# Minibinder variants against a cyanobacterial STAS-like protein

The target is a STAS-like domain-containing protein from Cyanophyceae.

Target sequence: MLYKVYDITGKFATDCDSGQELYDLIYPQLEQGKSVELDFTDVGVFASAFFNYAIGQLLQHKIVVDQLNHLLTFKALSPMGHNVLKRVVDNAKQYYADPQSRQAVDTVLEEYAASL

Starting binder sequence: EETLIEQLKKAKSFKEAEVVISNFADQYIQKGNGISESVLKSVEEAIKILPNNFKPEDGKPAKFVLSSRRPGKPPIKVDAEALLKILKKLLKNQ

Backbone model:
């Protein structure tokens, strides 16, 4: 399946809602062992929140992780997009592999959010 | 490797500059370590020069989106003061 990401995000792939929308489209395909190609043509700006939702959530699923490099491909991803994606994927791999390292950073953010 | 200030100079709008700063901060937040005094000062400098290089849309102050280390957990949106407080707390805790 080919997905044109611009049709979901426009120029700015920067928010969690569009990231979740993409995840909801691609996870069922990947879980069934189907190939997915994401086309980033005309998408110019990327934020961690987008990839955290769209791709980072895939890494909790062991069966998806084992096949991800074969099933999921990225077309026309800019150098900025690639750098943001790599950091998000590396973090998500660490998060799901090591539950002890998760808590300190989330605790700081949770404390701040509660104080708003 | 390009500095945060060099990245800001390439930004073409206030919105893009907010994303550049957010992404820079997020790399340290998502790692949970590796923040330093020099990282904190880079963010301080970026915030200071931001209005010099761009006019904010609608005159609103800059907002920065910080992602949780947990994939799919809602991010928080913070102003400059809050961003610096969070980074200072992370530096203190490592």
């Amino acid at each position: 399946m080919l997905y044109k990401v611009y049709d979901i995000t426009g120029k700015f792939a920067t928010d969690c809602d569009s990231g979740q929308e993409l995840y909801d489209l691609i996870y069922p395909q990947l879980e069934q062992g189907k190939s997915v190609e994401l086309d980033f043509t005309d998408v110019g700006v990327f934020a961690s929140a987008f990839f955290n939702y769209a791709i980072g959530q895939l890494l909790q699923h062991k069966i998806v992780v084992d096949q991800l490099n074969h099933l999921l491909t990225f077309k026309a991803l800019s150098p900025m997009g690639h750098n943001v994606l790599k950091r998000v994927v590396d973090n998500a791999k660490q998060y799901y592999a090591d539950p002890q390292s998760r808590q300190a950073v989330d605790t700081v953010l949770e404390e701040y959010a509660a104080s708003l | 490797e390009e500095t945060l200030i060099e990245q800001l100079k390439k930004a073409k709008s206030f919105k893009e500059a907010e994303v550049v700063i957010s992404n820079f901060a997020d790399q340290y937040i998502q790692k949970g370590n590796g923040i330093s005094e020099s990282v904190l000062k880079s963010v301080e400098e970026a915030i200071k020069i931001l209005p010099n290089n761009f006019k904010p849309e609608d005159g609103k102050p800059a907002k920065f989106v910080l992602s949780s280390r947990r994939p799919g957990k809602p991010p928080i949106k913070v102003d400059a003061e809050a961003l610096l407080k969070i980074l200072k707390k992370l530096l203190k805790n490592q």

All structures and binding effects described here are predictions from modelled interfaces, not measurements.

## Helix 2 and the binding loop

Status of p.Gln30His: predicted affinity improves over the starting binder. In the binder's helix 2, Gln30 only grazes target Asn52, Arg87 and Asn91, whereas histidine rests against Asn91. Binder Asn23 also gains a hydrogen bond to target Ser48. The flat imidazole ring probably offers a steadier surface than the flexible glutamine. This variant becomes the baseline.

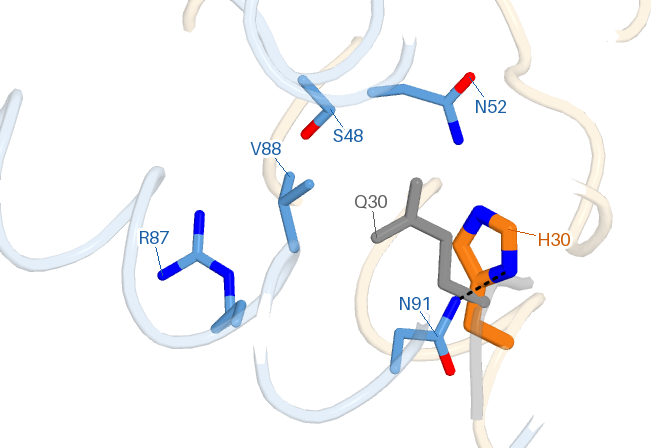
The p.Gln30His swap near target Asn52, Arg87 and Asn91, with the old side chain gray, the new one orange and target residues blue. Here and below, any dashes link polar atoms that lie close in one sampled model; only those that persist from model to model count as bonds in the text.

The loop swap p.Gly72Ala is evaluated for its effect on binding, and the predicted call is unfavorable. The backbone of binder Gly72 hydrogen-bonds to target Asn52 and Tyr53. Alanine keeps the Tyr53 bond and touches Tyr53 and Gln57, but loses the Asn52 bond, while binder Asn23 loses its bonds to target Ser48. Even a methyl group may disturb how the loop sits. Glycine stays.

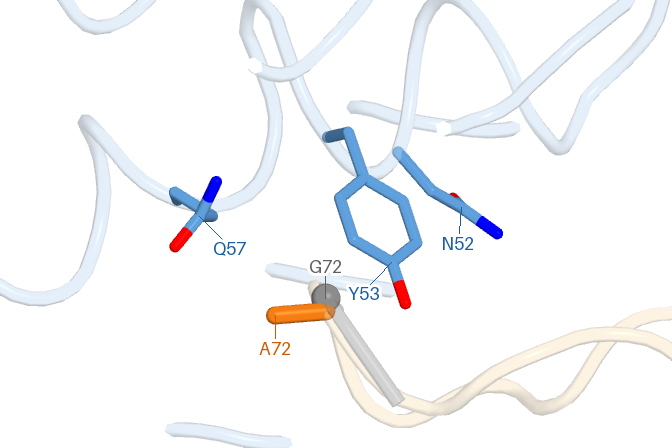
The p.Gly72Ala swap with target Asn52, Tyr53 and Gln57.

Under p.His30Asn/p.Arg70Tyr, predicted affinity for the target goes down sharply. Binder Asn30 still meets target Asn91 and adds hydrogen bonds to Arg102, and in the loop Tyr70 lies against target Tyr95 as arginine does. However, neighboring binder Pro71 loses contact with target Gly56, Ala92 and Tyr95. Partial unseating of the proline could explain the loss, though neither swap can be blamed individually. Both are discarded.

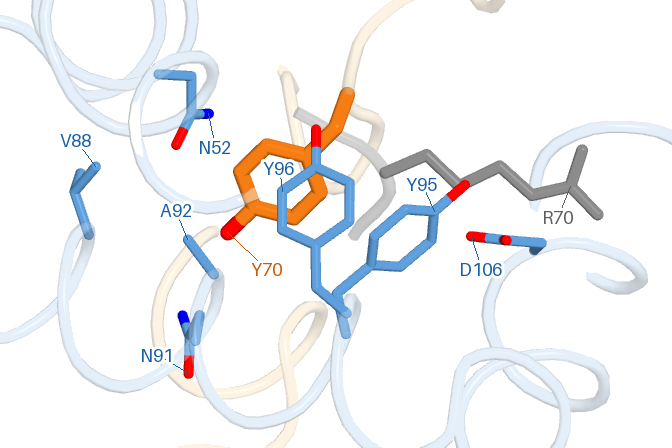
The p.Arg70Tyr swap among target Asn91, Ala92, Tyr95, Tyr96 and Asp106.

## Helices 2 and 4

Here p.Glu16Asp/p.Leu90Phe is examined, and modelled binding is greatly diminished. In the binder's helix 2, the shorter Asp16 scarcely reaches target Val45, which glutamate leans against. In helix 4, Leu90 covers target Val105 and Val108, but phenylalanine keeps only Val108. Binder Ile29 also leaves target Val105. Lost reach, an ill-fitting ring or both could be responsible, and the baseline is unchanged.

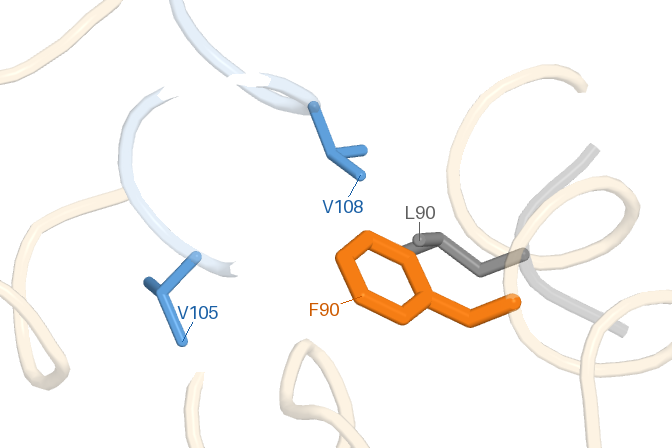
The p.Leu90Phe swap with target Val105 and Val108.

For the p.Leu90Asp variant, the predicted result is a large loss of binding relative to the baseline. Binder Asp90 hydrogen-bonds to target Tyr112 but gives up leucine's contacts with Val105 and Val108. Binder Ile29 shifts from target Val105 to Tyr112, and binder Gly72 loses its bond to target Asn52. A carboxylate is costly to shield from water and probably cannot cover this hydrophobic patch. Leucine remains.

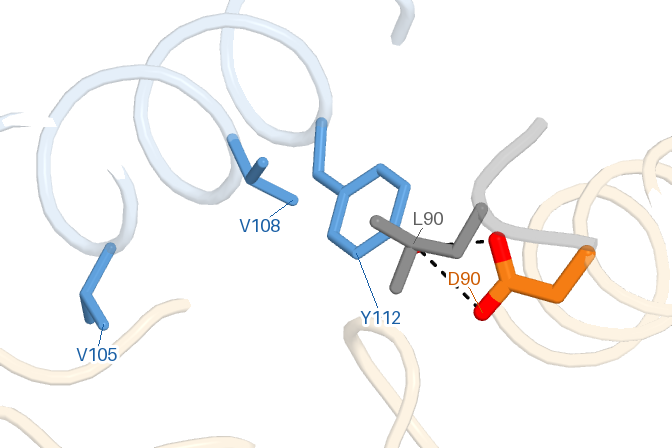
The p.Leu90Asp swap with target Val105, Val108 and Tyr112.

## The loop and the residues beyond it

Annotation for the binder: p.Pro71Glu is predicted to make it bind the target worse. Binder Pro71 nestles among target Gly56, Gln57, Ala92, Tyr95 and Tyr96, whereas glutamate finds no lasting contact. Its loop neighbors also let go, Arg70 of target Tyr95 and Gly72 of target Asn52, and new polar contacts elsewhere do not compensate. The proline ring likely both fills this partly aromatic pocket and stiffens the loop, and it is kept.

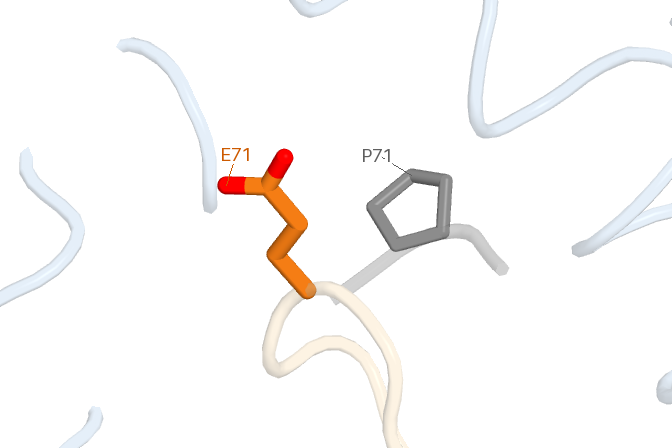
The p.Pro71Glu swap, with the old binder laid onto the new pose and no target residue close enough to draw.

Status of p.Gly72Leu: predicted affinity falls far below the baseline. Leucine touches target Gln57 but forfeits glycine's backbone hydrogen bonds to both Asn52 and Tyr53, and binder Pro71 slips off target Ala92. The penalty grows from alanine to leucine, suggesting that the loop needs glycine's small size or backbone freedom to approach the target closely. The swap is dropped.

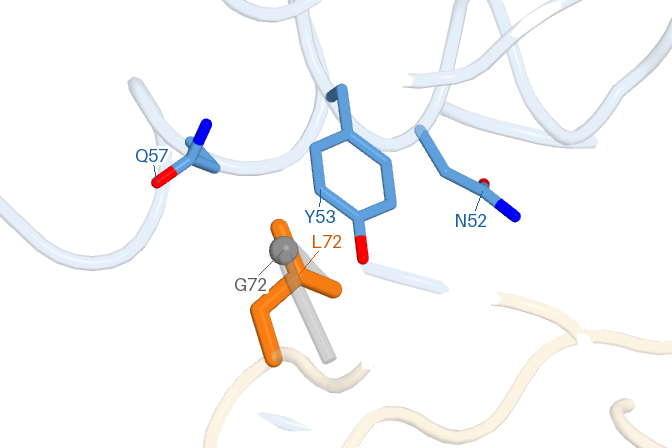
The p.Gly72Leu swap with target Asn52, Tyr53 and Gln57.

When p.Arg70Glu is evaluated, the predicted effect on binding is favorable. Binder Glu70 keeps arginine's contact with target Tyr95 and adds a hydrogen bond to it. Binder Pro71 now also touches target Asn52, and binder Ile86 reaches target Val108, although the salt bridge from binder Lys89 to target Glu111 is lost. A carboxylate is a good partner for a tyrosine hydroxyl, which may help secure the loop. This variant is the new baseline.

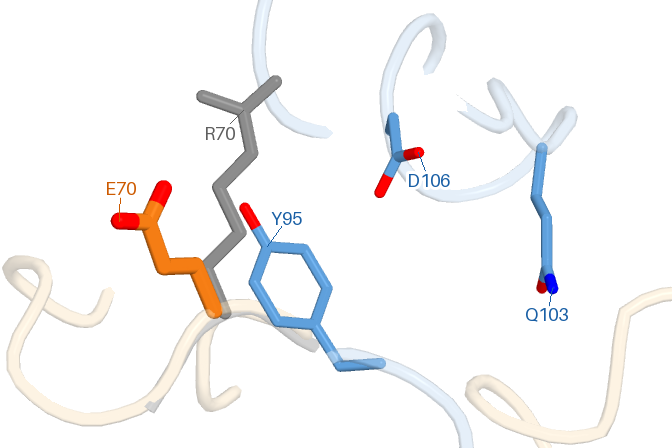
The p.Arg70Glu swap with target Tyr95, Gln103 and Asp106.

Under p.Pro71Thr, modelled affinity drops steeply. Threonine still touches target Gly56, Gln57 and Ala92 and hydrogen-bonds to Tyr96, but lacks proline's snug fit against Asn52 and the two tyrosines. Binder Glu70 loses its bond to target Tyr95, and binder Ser68 its backbone bond to target Asn52. A new hydrogen bond apparently cannot replace the ring's shape and rigidity, so proline stays.

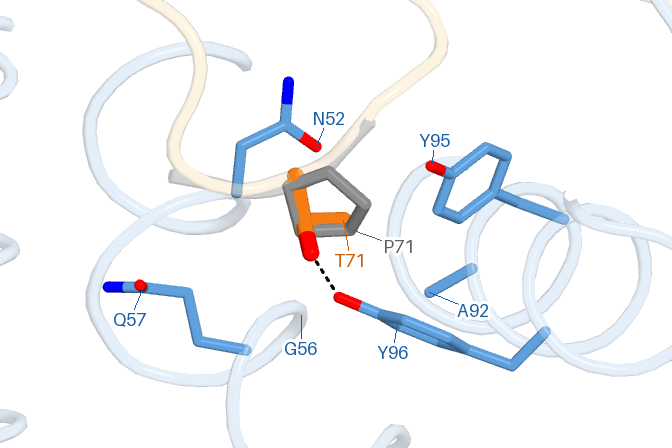
The p.Pro71Thr swap among target Asn52, Gly56, Gln57, Ala92, Tyr95 and Tyr96.

Here p.Glu70Ala is examined, and predicted binding is diminished by it. Alanine still touches target Tyr95 but has no side-chain group to hydrogen-bond with it. Helix 2 of the binder also rearranges its contacts, gaining backbone bonds to target Arg102 while losing packing with Ala47, Ser48 and Val105. The result suggests that glutamate contributes something of its own, beyond removing arginine's charge. Glu70 is retained.

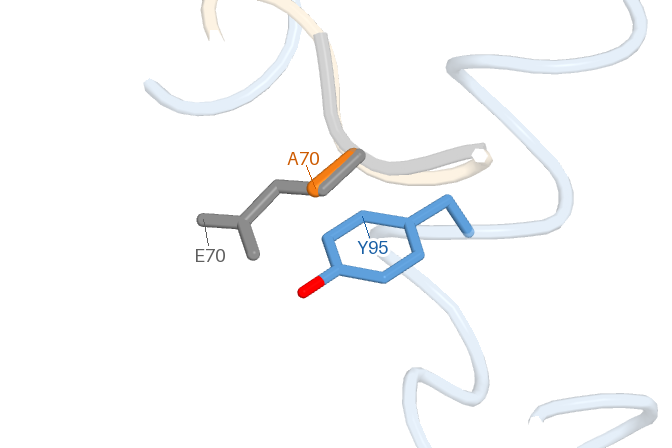
The p.Glu70Ala swap beside target Tyr95.

For the p.Pro71Gln/p.Ile76Val variant, the computed result is a large loss of binding against the baseline. Binder Gln71 leaves the proline's pocket and merely brushes target Gln57 and Gln60. In the binder's strand 2, Val76 keeps target Tyr112 but not isoleucine's contact with Leu109. The loss fits the other proline replacements, although the valine's share cannot be separated. Neither swap is kept.

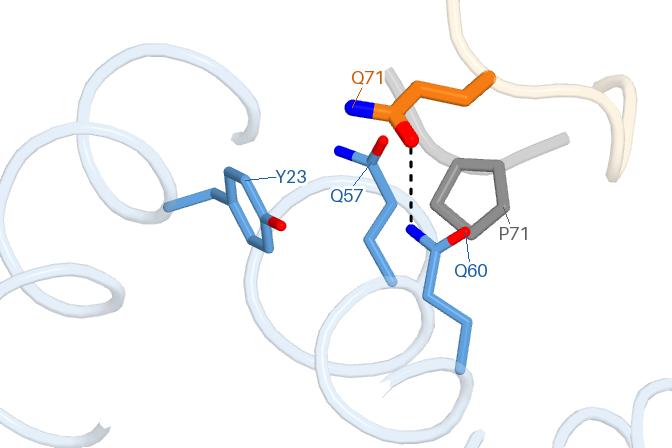
The p.Pro71Gln swap near target Tyr23, Gln57 and Gln60, with the old binder laid onto the new pose.

Annotation for the binder: p.Ser67Thr/p.Leu90Val is expected to make it bind the target better. In the loop, Ser67 makes only glancing contacts, whereas threonine, with its extra methyl group, settles against target Ser48, Ala49 and Asn52. In helix 4, Val90 gives up target Ala104 but still covers Val105 and Val108. The salt bridge from binder Lys89 to target Glu111 returns. Both compact, branched side chains seem to fit, but neither can be credited alone. The pair enters the baseline.

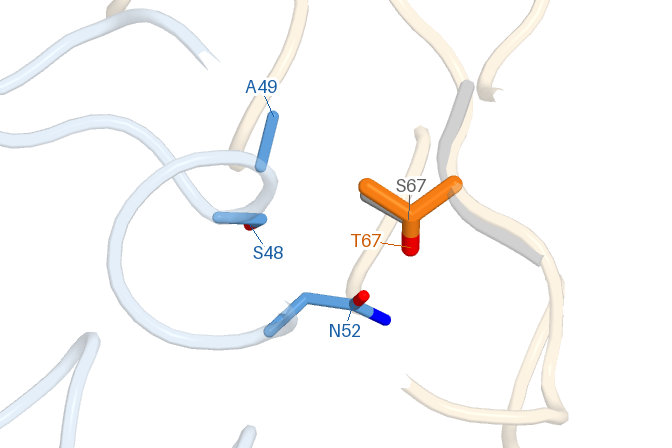
The p.Ser67Thr swap with target Ser48, Ala49 and Asn52.

## Positions across the helices, strand and loop

Status of p.Gln27Glu: predicted affinity is about level with the baseline. In the binder's helix 2, glutamate keeps glutamine's contact with target Arg87 and adds a salt bridge to it. Meanwhile, binder His30 loses both its hydrogen bond and its packing with target Asn91. The gain and the loss may cancel, and Gln27 stays.

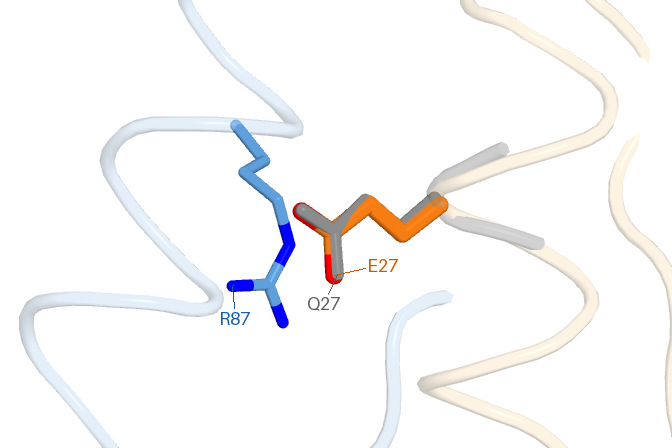
The p.Gln27Glu swap beside target Arg87.

The swap p.Lys92Glu is evaluated next, and the predicted call on binding is neutral. At this position in the binder's helix 4, neither side chain engages the target consistently, which probably explains why reversing the charge matters so little. A new contact between binder Pro75 and target Cys16 brings no evident benefit. The swap is not adopted.

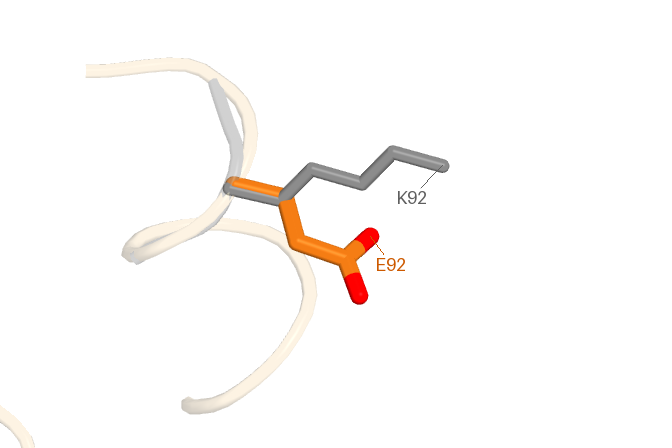
The p.Lys92Glu swap, with no target residue close enough to draw.

Under p.Ile76Leu, modelled affinity holds roughly steady. In the binder's strand 2, leucine preserves isoleucine's contacts with target Leu109 and Tyr112 and extends to Ala113, while binder Ile86 loses target Val108. This hydrophobic surface appears to accept either branching pattern in a side chain of this size. The baseline keeps isoleucine.

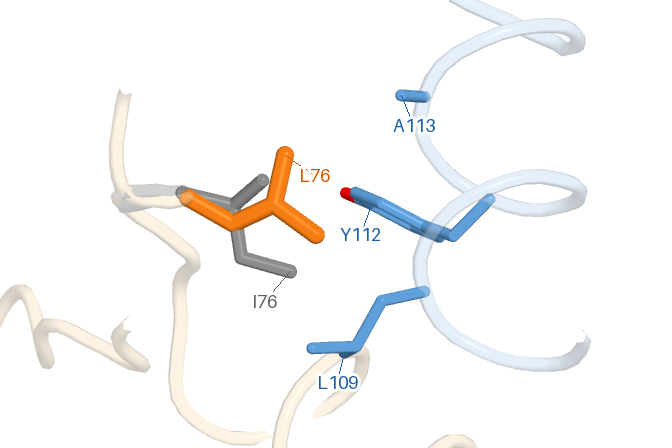
The p.Ile76Leu swap with target Leu109, Tyr112 and Ala113.

Here p.Asn23Thr is examined, and computed binding is weakened by it. From helix 2, binder Asn23 hydrogen-bonds to the backbone of target Phe46 and Ser48 and to the Ser48 side chain, and it lies against Ala47. Threonine only skims these residues and Val84. It probably lacks the reach of asparagine's amide, which can donate and accept hydrogen bonds at once. Asparagine is retained.

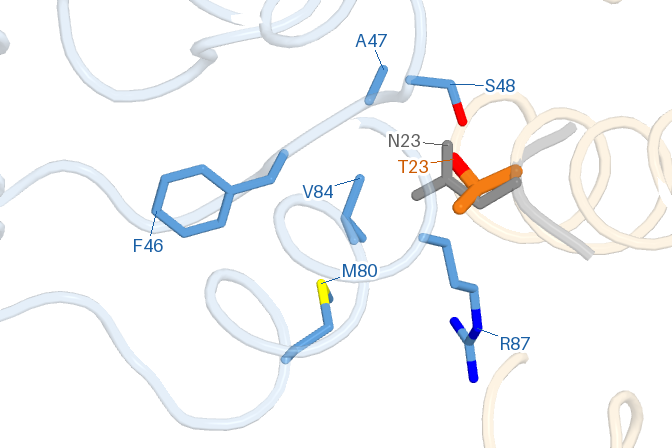
The p.Asn23Thr swap near target Phe46, Ala47, Ser48 and Val84.

For the p.Leu50Ile/p.Glu81Lys variant, the predicted binding result is near parity with the baseline. Binder positions 50, in helix 3, and 81, in helix 4, make no sustained contact with the target before or after the swaps, which likely accounts for the indifference. Binder Ile86 loses its contact with target Val108 at no clear cost. Neither swap is carried forward.

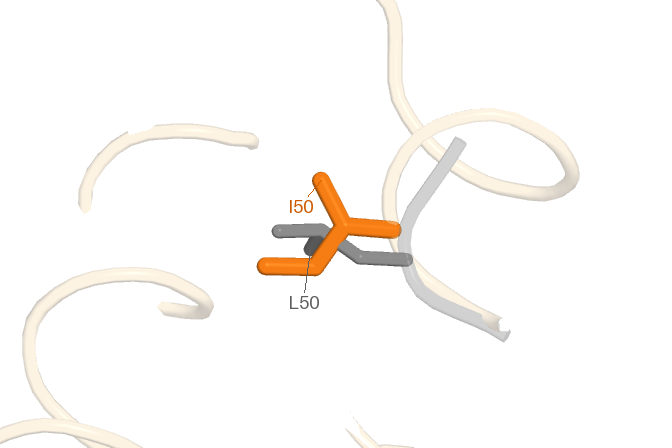
The p.Leu50Ile swap, with no target residue close enough to draw.

Annotation for the binder: with p.Pro74Gly, it is predicted to bind the target about as well as before. In the loop, Pro74 hardly meets target Tyr53. Glycine makes a backbone hydrogen bond to that tyrosine, but binder Lys73 loses its own, so the bond in effect moves along the chain. The salt bridge from binder Lys89 to target Glu111 also disappears. Unlike Pro71, this proline seems replaceable, though the baseline keeps it.

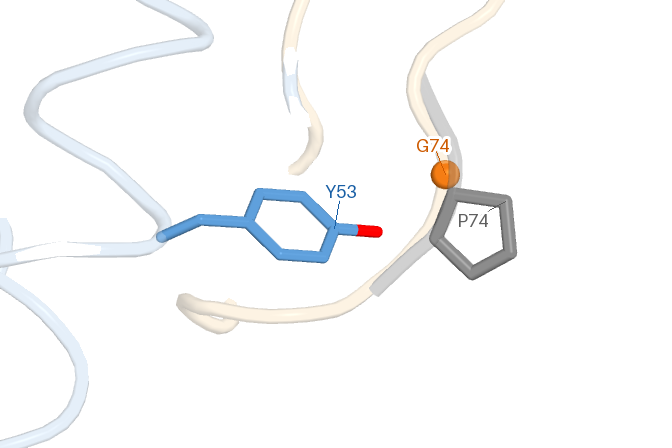
The p.Pro74Gly swap beside target Tyr53.

## The resulting binder

The best design overall carries p.Gln30His/p.Ser67Thr/p.Arg70Glu/p.Leu90Val. It is predicted to bind far better than the starting binder, and its interface is modelled with confidence.

Final binder sequence: EETLIEQLKKAKSFKEAEVVISNFADQYIHKGNGISESVLKSVEEAIKILPNNFKPEDGKPAKFVLTSREPGKPPIKVDAEALLKILKKVLKNQ

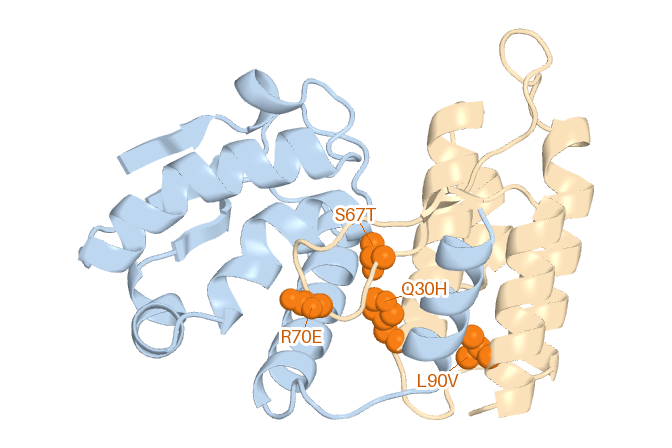
The whole final complex, with the target pale blue, the binder pale orange and side chains that differ from the start as orange spheres.

## What the target wants

The predictions favor a closely fitted binder loop. It needs Pro71 in the pocket lined by target Gly56, Gln57, Ala92, Tyr95 and Tyr96, and Gly72 to bring the backbone within bonding distance of target Asn52 and Tyr53. Glutamate is preferred at binder position 70, where it hydrogen-bonds to target Tyr95.

In helix 2, the models favor the amide of binder Asn23 against target Phe46 and Ser48, and histidine at binder position 30 against target Asn91. The hydrophobic face formed by target Val105, Val108, Leu109 and Tyr112 suits aliphatic side chains, such as isoleucine or leucine at binder position 76 and valine or leucine at 90. The evidence for binder Val90 and Thr67 applies only to the pair.

The predictions argue against polar replacements for binder Pro71, added bulk at 72, threonine at 23 and aspartate at 90. Aromatic rings at binder positions 70 and 90 are suspect, though seen only alongside other swaps. Changes away from the interface offer little predicted gain, as do new polar contacts that come at the expense of existing ones.